Side-chain swaps in a nanobody against an archaeal phosphatase-domain protein

Target, an archaeal protein with a tyrosine-specific protein phosphatase domain, possibly shown only in part: MELPLSTTVKAGNWHLDPAEVVEGSLWYGSAPGYDELVALKARLGSSLAIVDLTHNREEQESCKKLGITYDERTPSIEESYAPIPLSKLKLVAQIVDDNIQSGRKVLLHCTAGLGRSPTFAAAYLVHCGLSLSEAKERVTRDRPVWKGKDAAYAGSLEEFAKIQELTRSTF

Starting nanobody: QVQLQESGGGLVQPGGSLRLSCAASGFVFRINYLRWYRQAPGEEREFVAFIRLSDGYTNYADSVKGRFTISRDNGKNTLYLQMNSLKPEDTAVYFCVASRNPFETSWGQGTQVTVSS

Structure prediction before any mutation:
Amino acid sequence: MELPLSTTVKAGNWHLDPAEVVEGSLWYGSAPGYDELVALKARLGSSLAIVDLTHNREEQESCKKLGITYDERTPSIEESYAPIPLSKLKLVAQIVDDNIQSGRKVLLHCTAGLGRSPTFAAAYLVHCGLSLSEAKERVTRDRPVWKGKDAAYAGSLEEFAKIQELTRSTF
Amino acid sequence: QVQLQESGGGLVQPGGSLRLSCAASGFVFRINYLRWYRQAPGEEREFVAFIRLSDGYTNYADSVKGRFTISRDNGKNTLYLQMNSLKPEDTAVYFCVASRNPFETSWGQGTQVTVSS
């Protein structure tokens, strides 16, 4: 029996463990420090990939040193409560999907793991065909605090879900 | 659902080449990625390459970059893997894989590739 990620070393900024939202493939959470990156690589191996919504230069250098895939295509998402453009929701969902389809295990993160990354994790699940309700349930299962669910981010997700539903209906 | 049939495997000497084919049928319009995976005896399945169907973007495992080429026929639902400069460590069963997303993935039966002198 393998231990969940929650039993790894809790150092740096990790108040809550990353939440697993696609079994064996996708977690979201707060920004890992160097020690968390070392622990993640030890646990997940060379298949670990980072999708960093903050585009942190120091983290990028740490990933380079550790041989961890850092997906540089990821746009920087400013911490705000303004609506997230649908094009950014779609782009990040595609980046996550490409990494998963390459056999990688993805950590999708922002700074605190409370606003941006759960919103983009939910968008990815909607992209995969889950209802928005199911996506929200998965995102909050192990990390119940989500500061974006009642704000402009929630509106952005609702609009994204409508577009995804319409696209599927035309097939 | 999506049905996948691989062909083109066989025995080849080190340094040789093979071309694998995979015919896809059924609900192929729901596919976003076509992929190759391989599995050596006693090992876990290993990613080899994908092609994203929307725009043709390709990606490869580091172990095969520069030696293997994934492609597909325009207008046909056939996936290819051109394998050049083959090595004994490439010996495996090769699987064609079709994915819409991580929750909706179909696997072929596999075709054996053996690289041996």
């Amino acid at each position: 029996m393998e231990l969940p990620l929650s039993t790894t070393v809790k150092a740096g900024n990790w108040h809550l463990d990353p939440a697993e939202v696609v079994e064996g493939s996708l977690w979201y959470g707060s920004a890992p420090g160097y020690d968390e990156l070392v622990a993640l690589k030890a646990r997940l191996g060379s298949s670990l990939a980072i999708v960093d919504l903050t585009h942190n230069r120091e983290e990028q250098e740490s990933c380079k040193k550790l041989g961890i895939t850092y997906d540089e295509r990821t746009p920087s998402i400013e911490e705000s409560y303004a609506p997230i453009p649908l094009s950014k929701l779609k782009l990040v969902a595609q980046i996550v999907d490409d990494n998963i389809q390459s056999g990688r295990k993805v950590l999708l993160h922002c700074t605190a793991g409370l606003g941006r990354s759960p919103t983009f994790a939910a968008a990815y699940l909607v992209h995969c065909g889950l209802s928005l309700s199911e996506a929200k349930e998965r995102v909050t299962r192990d990390r119940p605090v989500w500061k974006g669910k009642d704000a402009a981010y929630a509106g952005s997700l609702e609009e994204f879900a409508k577009i995804q539903e319409l696209t599927r209906s035309t097939f | 659902q999506v049905q996948l049939q691989e062909s083109g495997g066989g025995l080849v000497q080190p340094g040789g080449s093979l071309r694998l084919s995979c015919a896809a049928s059924g609900f192929v319009f729901r596919i976003n990625y076509l992929r190759w995976y391989r599995q050596a005896p006693g090992e876990e399945r290993e990613f080899v390459a994908f092609i994203r169907l929307s725009d043709g973007y390709t990606n490869y495992a580091d172990s095969v970059k520069g030696r293997f080429t994934i492609s597909r026929d325009n207008g046909k639902n056939t996936l290819y893997l051109q394998m050049n400069s083959l090595k004994p460590e490439d010996t495996a069963v090769y699987f064609c894989v079709a994915s819409r997303n991580p929750f909706e993935t179909s696997w072929g039966q596999g075709t054996q590739v053996t690289v041996s002198s």

Residues are numbered sequentially along each chain, without an antibody numbering scheme. All structures and binding effects here are computed, and none is measured.

The site has three parts. A polar helical face on the target presents Q94, D97, D98, Q101 and S102, mainly to the binder's CDR1 and CDR2 loops. Beside it, a largely hydrophobic patch of target V22, I100, Y124, L125, C128 and L130 receives the CDR3 tip. The target's tail, around R168 to F171, lies near CDR1.

Every swap is made in the binder. Each candidate is built on and compared with the incumbent, the best design so far, which is initially the starting nanobody.

What does Y33H do in CDR1?

Result: It is predicted to bind worse. Tyrosine hydrogen-bonds to target Q94 and D98, whereas the shorter histidine bonds to D97. The pose shifts, and binder R35 and S99 each lose a hydrogen bond to target Q101. Tyrosine's reach probably helps align its neighbours, and it stays.

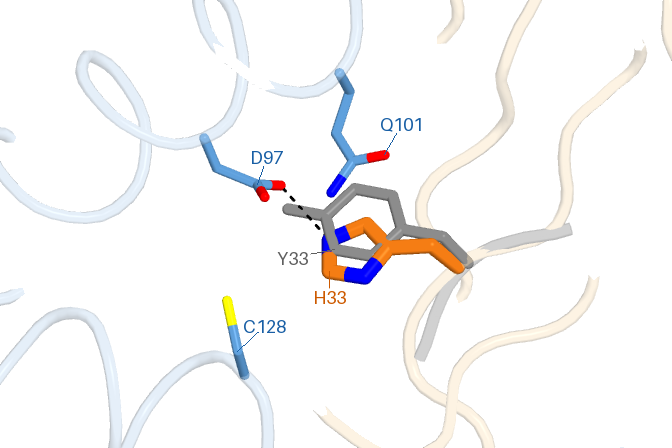
Y33H near target D97, Q101 and C128, with the old binder laid onto the new pose; close-ups show old side chains in gray, new ones in orange and target residues in blue. Here and below, any dashes link polar atoms that lie close in one sampled model; only those that persist from model to model count as bonds in the text.

How does S99R, in CDR3, fare?

Result: Predicted binding is sharply reduced. Serine hydrogen-bonds to target Q101, but with arginine the model finds no reliable placement for the binder. The long, charged side chain may not fit where a small hydroxyl does. The incumbent stands.

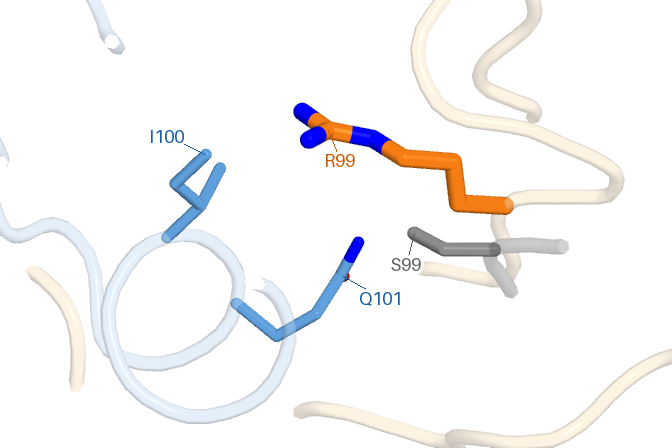
S99R laid onto the earlier pose, with target I100 and Q101.

What about F103W at the CDR3 tip?

Result: The modelled interaction gets stronger, and W103 is carried forward. Phenylalanine lies against target V22, L125, C128, L130 and R138; tryptophan keeps V22, C128 and L130. Binder P102 trades target Y124 for C128, and binder F50 loses target S102. The broader ring may cover the hydrophobic patch better, though the contacts alone do not explain the gain.

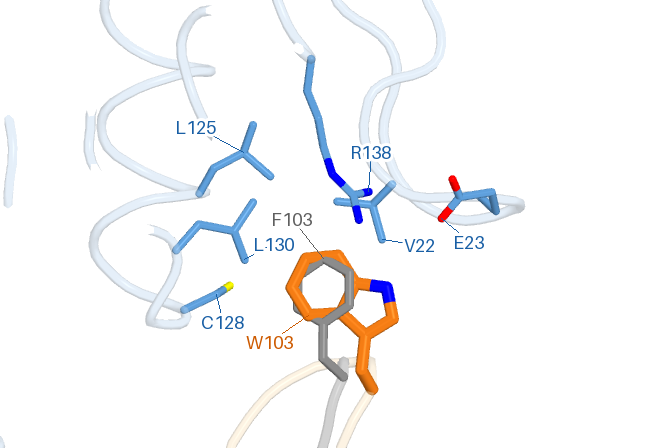
F103W with target V22, E23, L125, C128, L130 and R138.

What follows from combining F29M, S99N and P102F?

Result: The candidate is predicted to bind much worse and is dropped. In the incumbent, F29 grazes target F171, S99 bonds to target Q101, and P102 nestles against target V22, I100 and C128. No dependable complex emerges after the swaps. Crowding by the two larger CDR3 residues is plausible, but no swap is isolated.

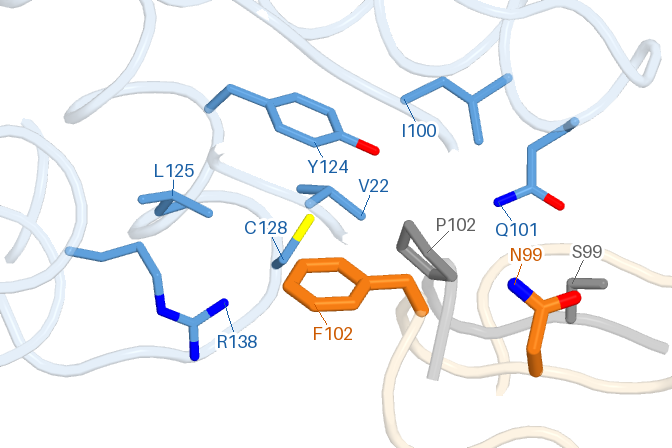
P102F and S99N with target V22, I100, Q101, Y124, L125, C128 and R138.

How do F50R, S99Q and N101L perform together?

Result: They are expected to hurt badly, so none is kept. F50 in CDR2 normally rests against target D98 and Q101, while binder N101 hydrogen-bonds to the backbone of target C128. Leucine's side chain cannot make that bond, arginine replaces a flat ring with a charge, and glutamine lengthens position 99. Any of these could explain why the pose becomes uncertain.

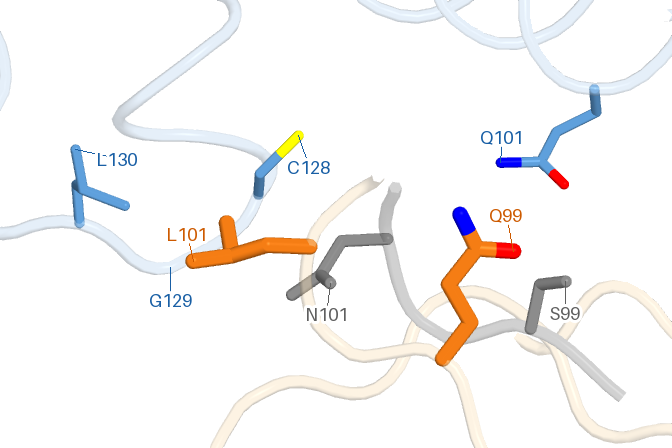
N101L and S99Q with target Q101, C128, G129 and L130.

What is the effect of Y33L, R52K and R100G?

Result: The set is predicted to be severely damaging and is discarded. Target D98 accepts a hydrogen bond from binder Y33 and forms a salt bridge with binder R52. Leucine has no hydroxyl, and lysine keeps the charge without arginine's broad bonding group. Glycine removes a positive charge near target R168, but any relief is hidden because the binder no longer docks convincingly.

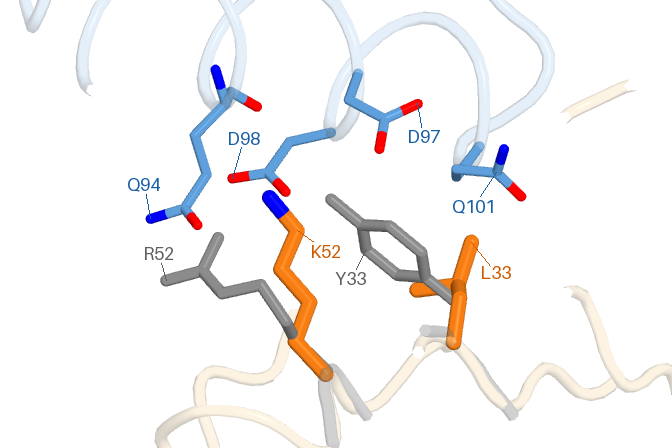
R52K and Y33L laid onto the earlier pose, with target Q94, D97, D98 and Q101.

And the pair Y33G and R52M?

Result: Predicted binding is greatly reduced, and the incumbent remains. Glycine removes the ring lying along target D97, D98 and Q101, and neutral methionine cannot form the salt bridge. With no trustworthy pose to inspect, the likely reading is that target D98 needs its polar partners.

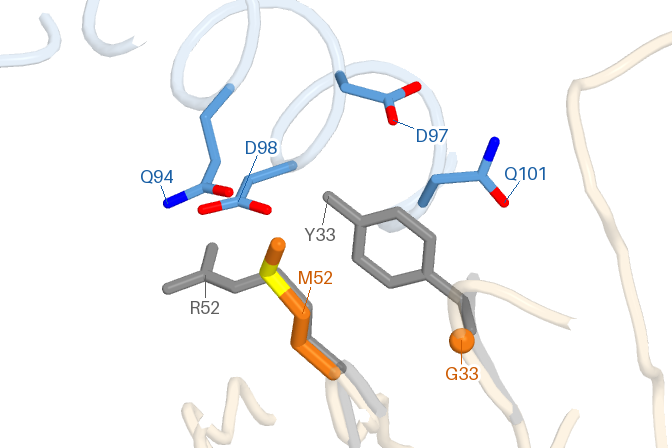
R52M and Y33G laid onto the earlier pose, with target Q94, D97, D98 and Q101.

Where do R35F, F50Y and P102L lead?

Result: The modelled interaction gets far weaker, and the swaps are set aside. Binder R35 hydrogen-bonds to both the side chain and backbone of target Q101, which a phenyl ring cannot do. Leucine also adds bulk at the CDR3 tip, and tyrosine adds a hydroxyl beside the helix. The placement is too uncertain to tell these effects apart.

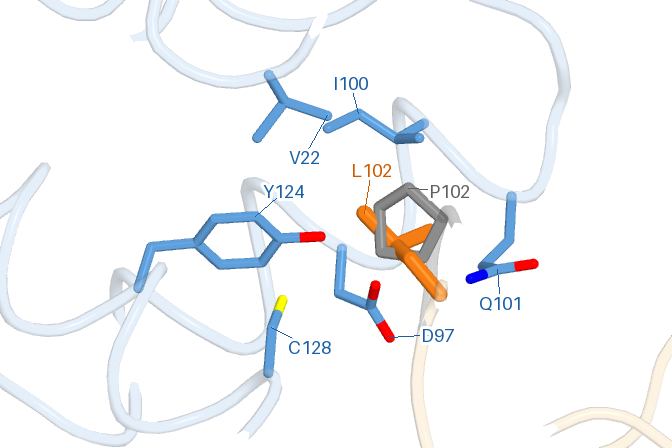
P102L with target V22, D97, I100, Q101, Y124 and C128.

What happens with F29I, F50Q and W103M?

Result: This candidate is predicted to bind far worse and goes no further. All three swaps remove aromatic rings, and the model cannot settle on a complex. F29 only brushes the target, so losing F50 against the helix or W103 against the hydrophobic patch seems the likelier cause.

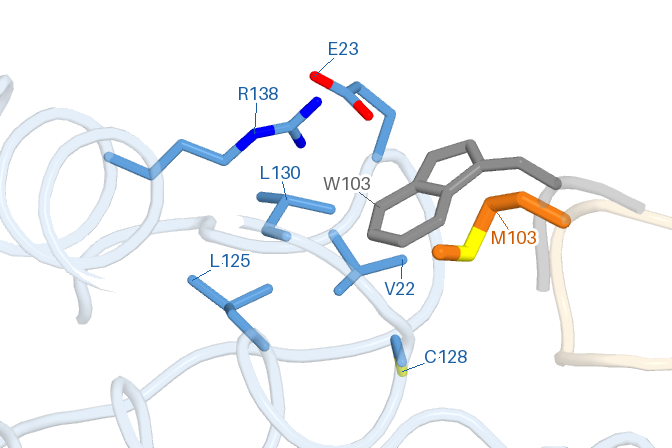
W103M laid onto the earlier pose, with target V22, E23, L125, C128, L130 and R138.

How does the pair F29L and F50Y compare?

Result: Predicted binding is reduced, and neither swap is kept. L29 makes no lasting contact. Y50 gains a hydrogen bond to target D98, as does binder Y57, but binder Y33 loses its own, and binder R35 loses part of its hold on target Q101. The new bonds appear to come at the expense of existing ones.

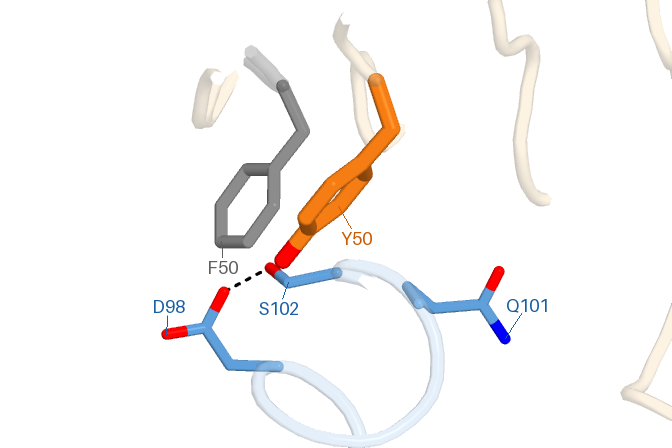
F50Y with target D98, Q101 and S102.

What do N32K, Y57G and P102V do together?

Result: Predicted binding is improved, and all three join the incumbent. N32 has no regular partner, whereas K32 hydrogen-bonds to the backbone of target H127. Glycine gives up Y57's faint contact with target R73 and D98. Valine keeps proline's contacts with target V22, I100 and C128 and adds Y124. A compact hydrophobic residue may suit this spot better than leucine or phenylalanine, although the credit belongs to the set.

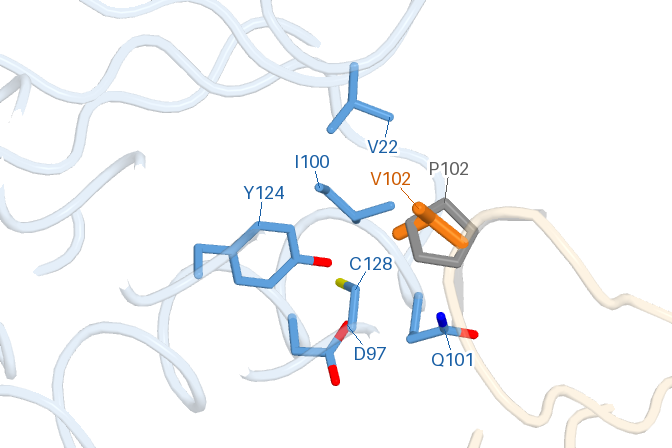
P102V with target V22, D97, I100, Q101, Y124 and C128.

What does L53M do in CDR2?

Result: Predicted binding is essentially unchanged, so L53 stays. Leucine touches target F171, while methionine finds no consistent partner, and binder V102 loses contact with target I100. The contact with the end of the target's tail seems to contribute little.

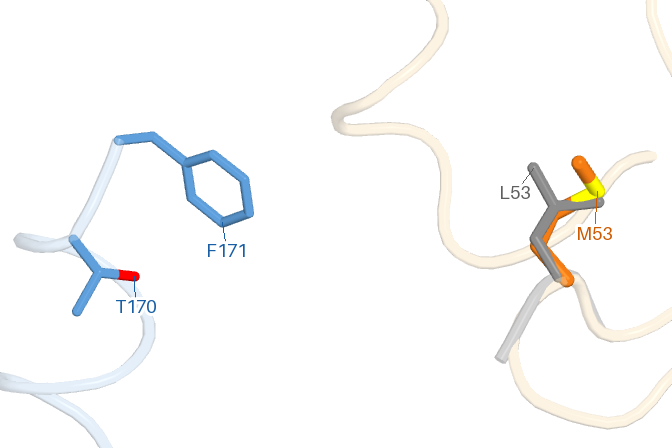
L53M with target T170 and F171.

How do R30E, F50L and L53R fare?

Result: They are expected to hurt considerably and are not retained. Binder R30 lies against target R168, despite their like charges, and makes a backbone hydrogen bond with target S169. Glutamate might seem a natural partner for R168, yet it makes no stable contact, and neither does R53. L50 touches target Q101 and S102 but leaves D98. The loss cannot be assigned to one swap.

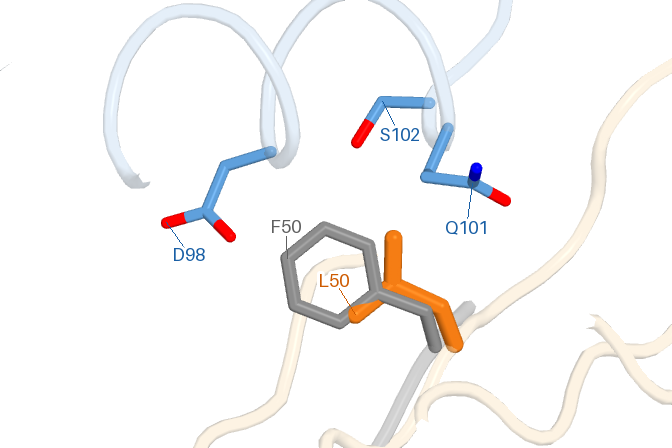
F50L with target D98, Q101 and S102.

What comes of F29S and T105N?

Result: The pair is predicted to be advantageous, and both are carried forward. Serine gives up F29's contact, here with target T170. Asparagine in CDR3 just reaches target Q101, where threonine has no steady partner. These small contact changes do not explain the improvement.

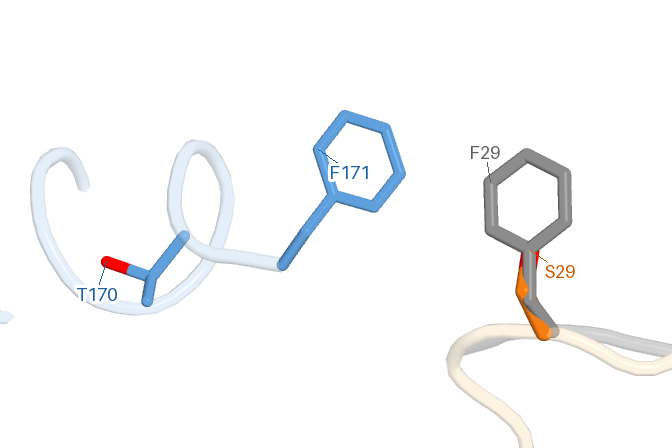
F29S with target T170 and F171.

What about Y33L, R52F and S54D?

Result: The modelled interaction becomes much weaker, and the incumbent holds. The swaps remove both the hydroxyl and the positive charge that engage target D98. They also put an acid at position 54, where serine skims target Q94, near an already acidic face. No credible pose remains, consistent with the other joint changes to Y33 and R52.

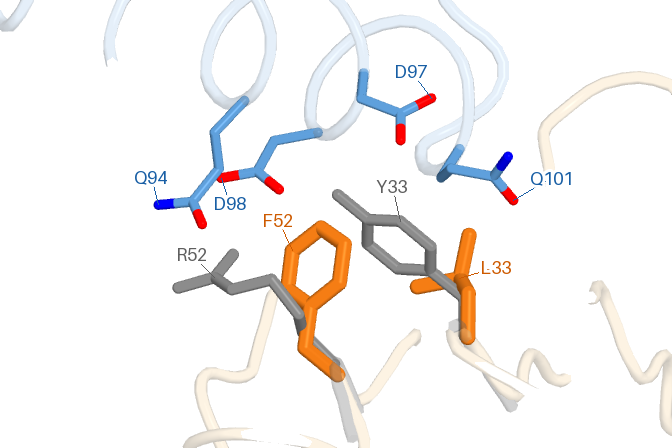
R52F and Y33L laid onto the earlier pose, with target Q94, D97, D98 and Q101.

What does F50E do on its own?

Result: It is predicted to be highly damaging, so F50 stays. The ring covers target D98, Q101 and S102; with glutamate, the binder has no well-defined position. Lost packing and repulsion from D98 probably both contribute.

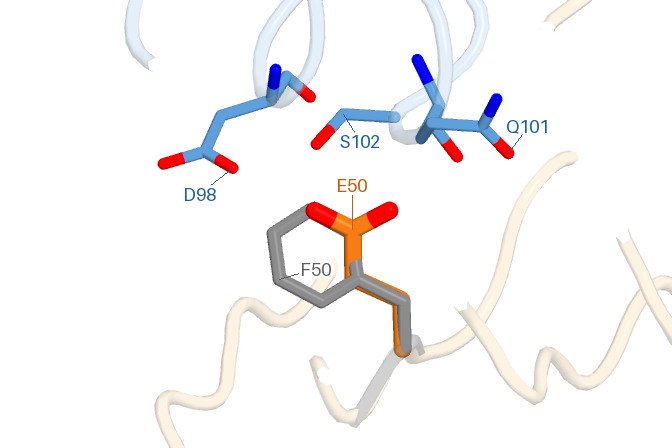
F50E laid onto the earlier pose, with target D98, Q101 and S102.

How does R30L compare in CDR1?

Result: It is predicted to be tolerated, with no clear gain, and R30 stays. Arginine lies against target R168 and hydrogen-bonds to its backbone. Leucine keeps only the packing, suggesting that neither that bond nor a positive charge is essential here.

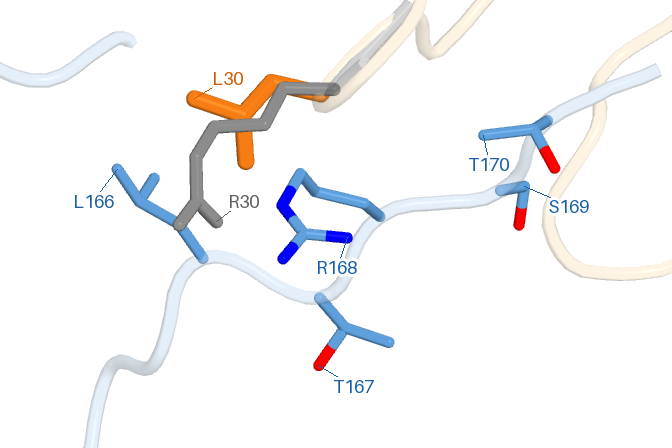
R30L with target L166, T167, R168, S169 and T170.

What happens with S99T and W103F?

Result: The candidate is predicted to bind worse and is not adopted. Threonine only brushes target Q101, losing serine's hydrogen bond. Phenylalanine keeps target V22, C128 and L130 but exchanges L125, which tryptophan touches in this incumbent, for R138. Since W103F reverses an earlier gain, the loss cannot be pinned on threonine alone.

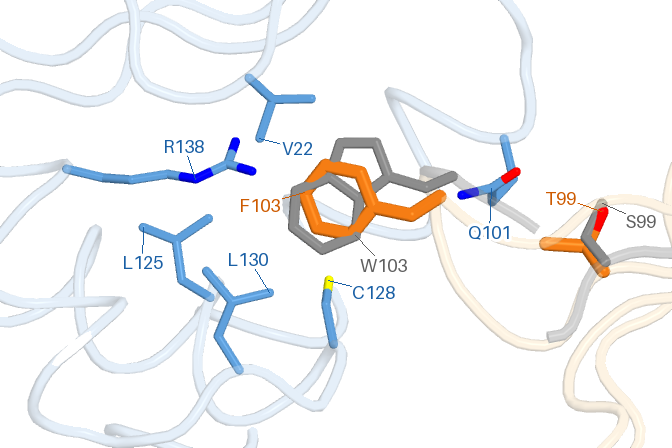
W103F and S99T with target V22, Q101, L125, C128, L130 and R138.

The best design overall carries F29S, N32K, Y57G, P102V, F103W and T105N. It is predicted to bind far better than the start, with a confidently modelled interface.

Final nanobody: QVQLQESGGGLVQPGGSLRLSCAASGFVSRIKYLRWYRQAPGEEREFVAFIRLSDGGTNYADSVKGRFTISRDNGKNTLYLQMNSLKPEDTAVYFCVASRNVWENSWGQGTQVTVSS

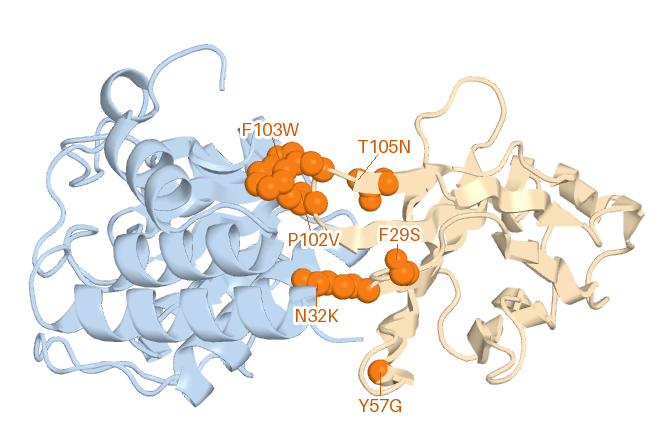
The whole final complex, with the target pale blue, the binder pale orange and side chains that differ from the start as orange spheres.

Against this target, the predictions favor a precise polar fit along the helix. Target D98 is best served by tyrosine at binder position 33 and arginine at 52. Target Q101 takes hydrogen bonds from arginine at 35 and a small serine at 99. Phenylalanine at 50 covers both target residues, while binder F47 and N59 engage target S102. The case for Y33, F50 and S99 includes single swaps; R35 and R52 change only in combinations, and F47 and N59 are untested.

At the hydrophobic patch, the predictions favor tryptophan at binder position 103 beside a compact residue such as valine at 102. Nearby, binder N101 and K32 supply hydrogen bonds to the target backbone at C128 and H127. Contacts with the target's tail seem less demanding, leaving some freedom at binder positions 29, 30 and 53.

The predictions argue against enlarging binder position 99, putting an acid or probably any replacement tried here at 50, and stripping target D98 of its partners. Bulky residues at 102 are also suspect, and a new hydrogen bond deserves caution when it displaces those already holding the helix.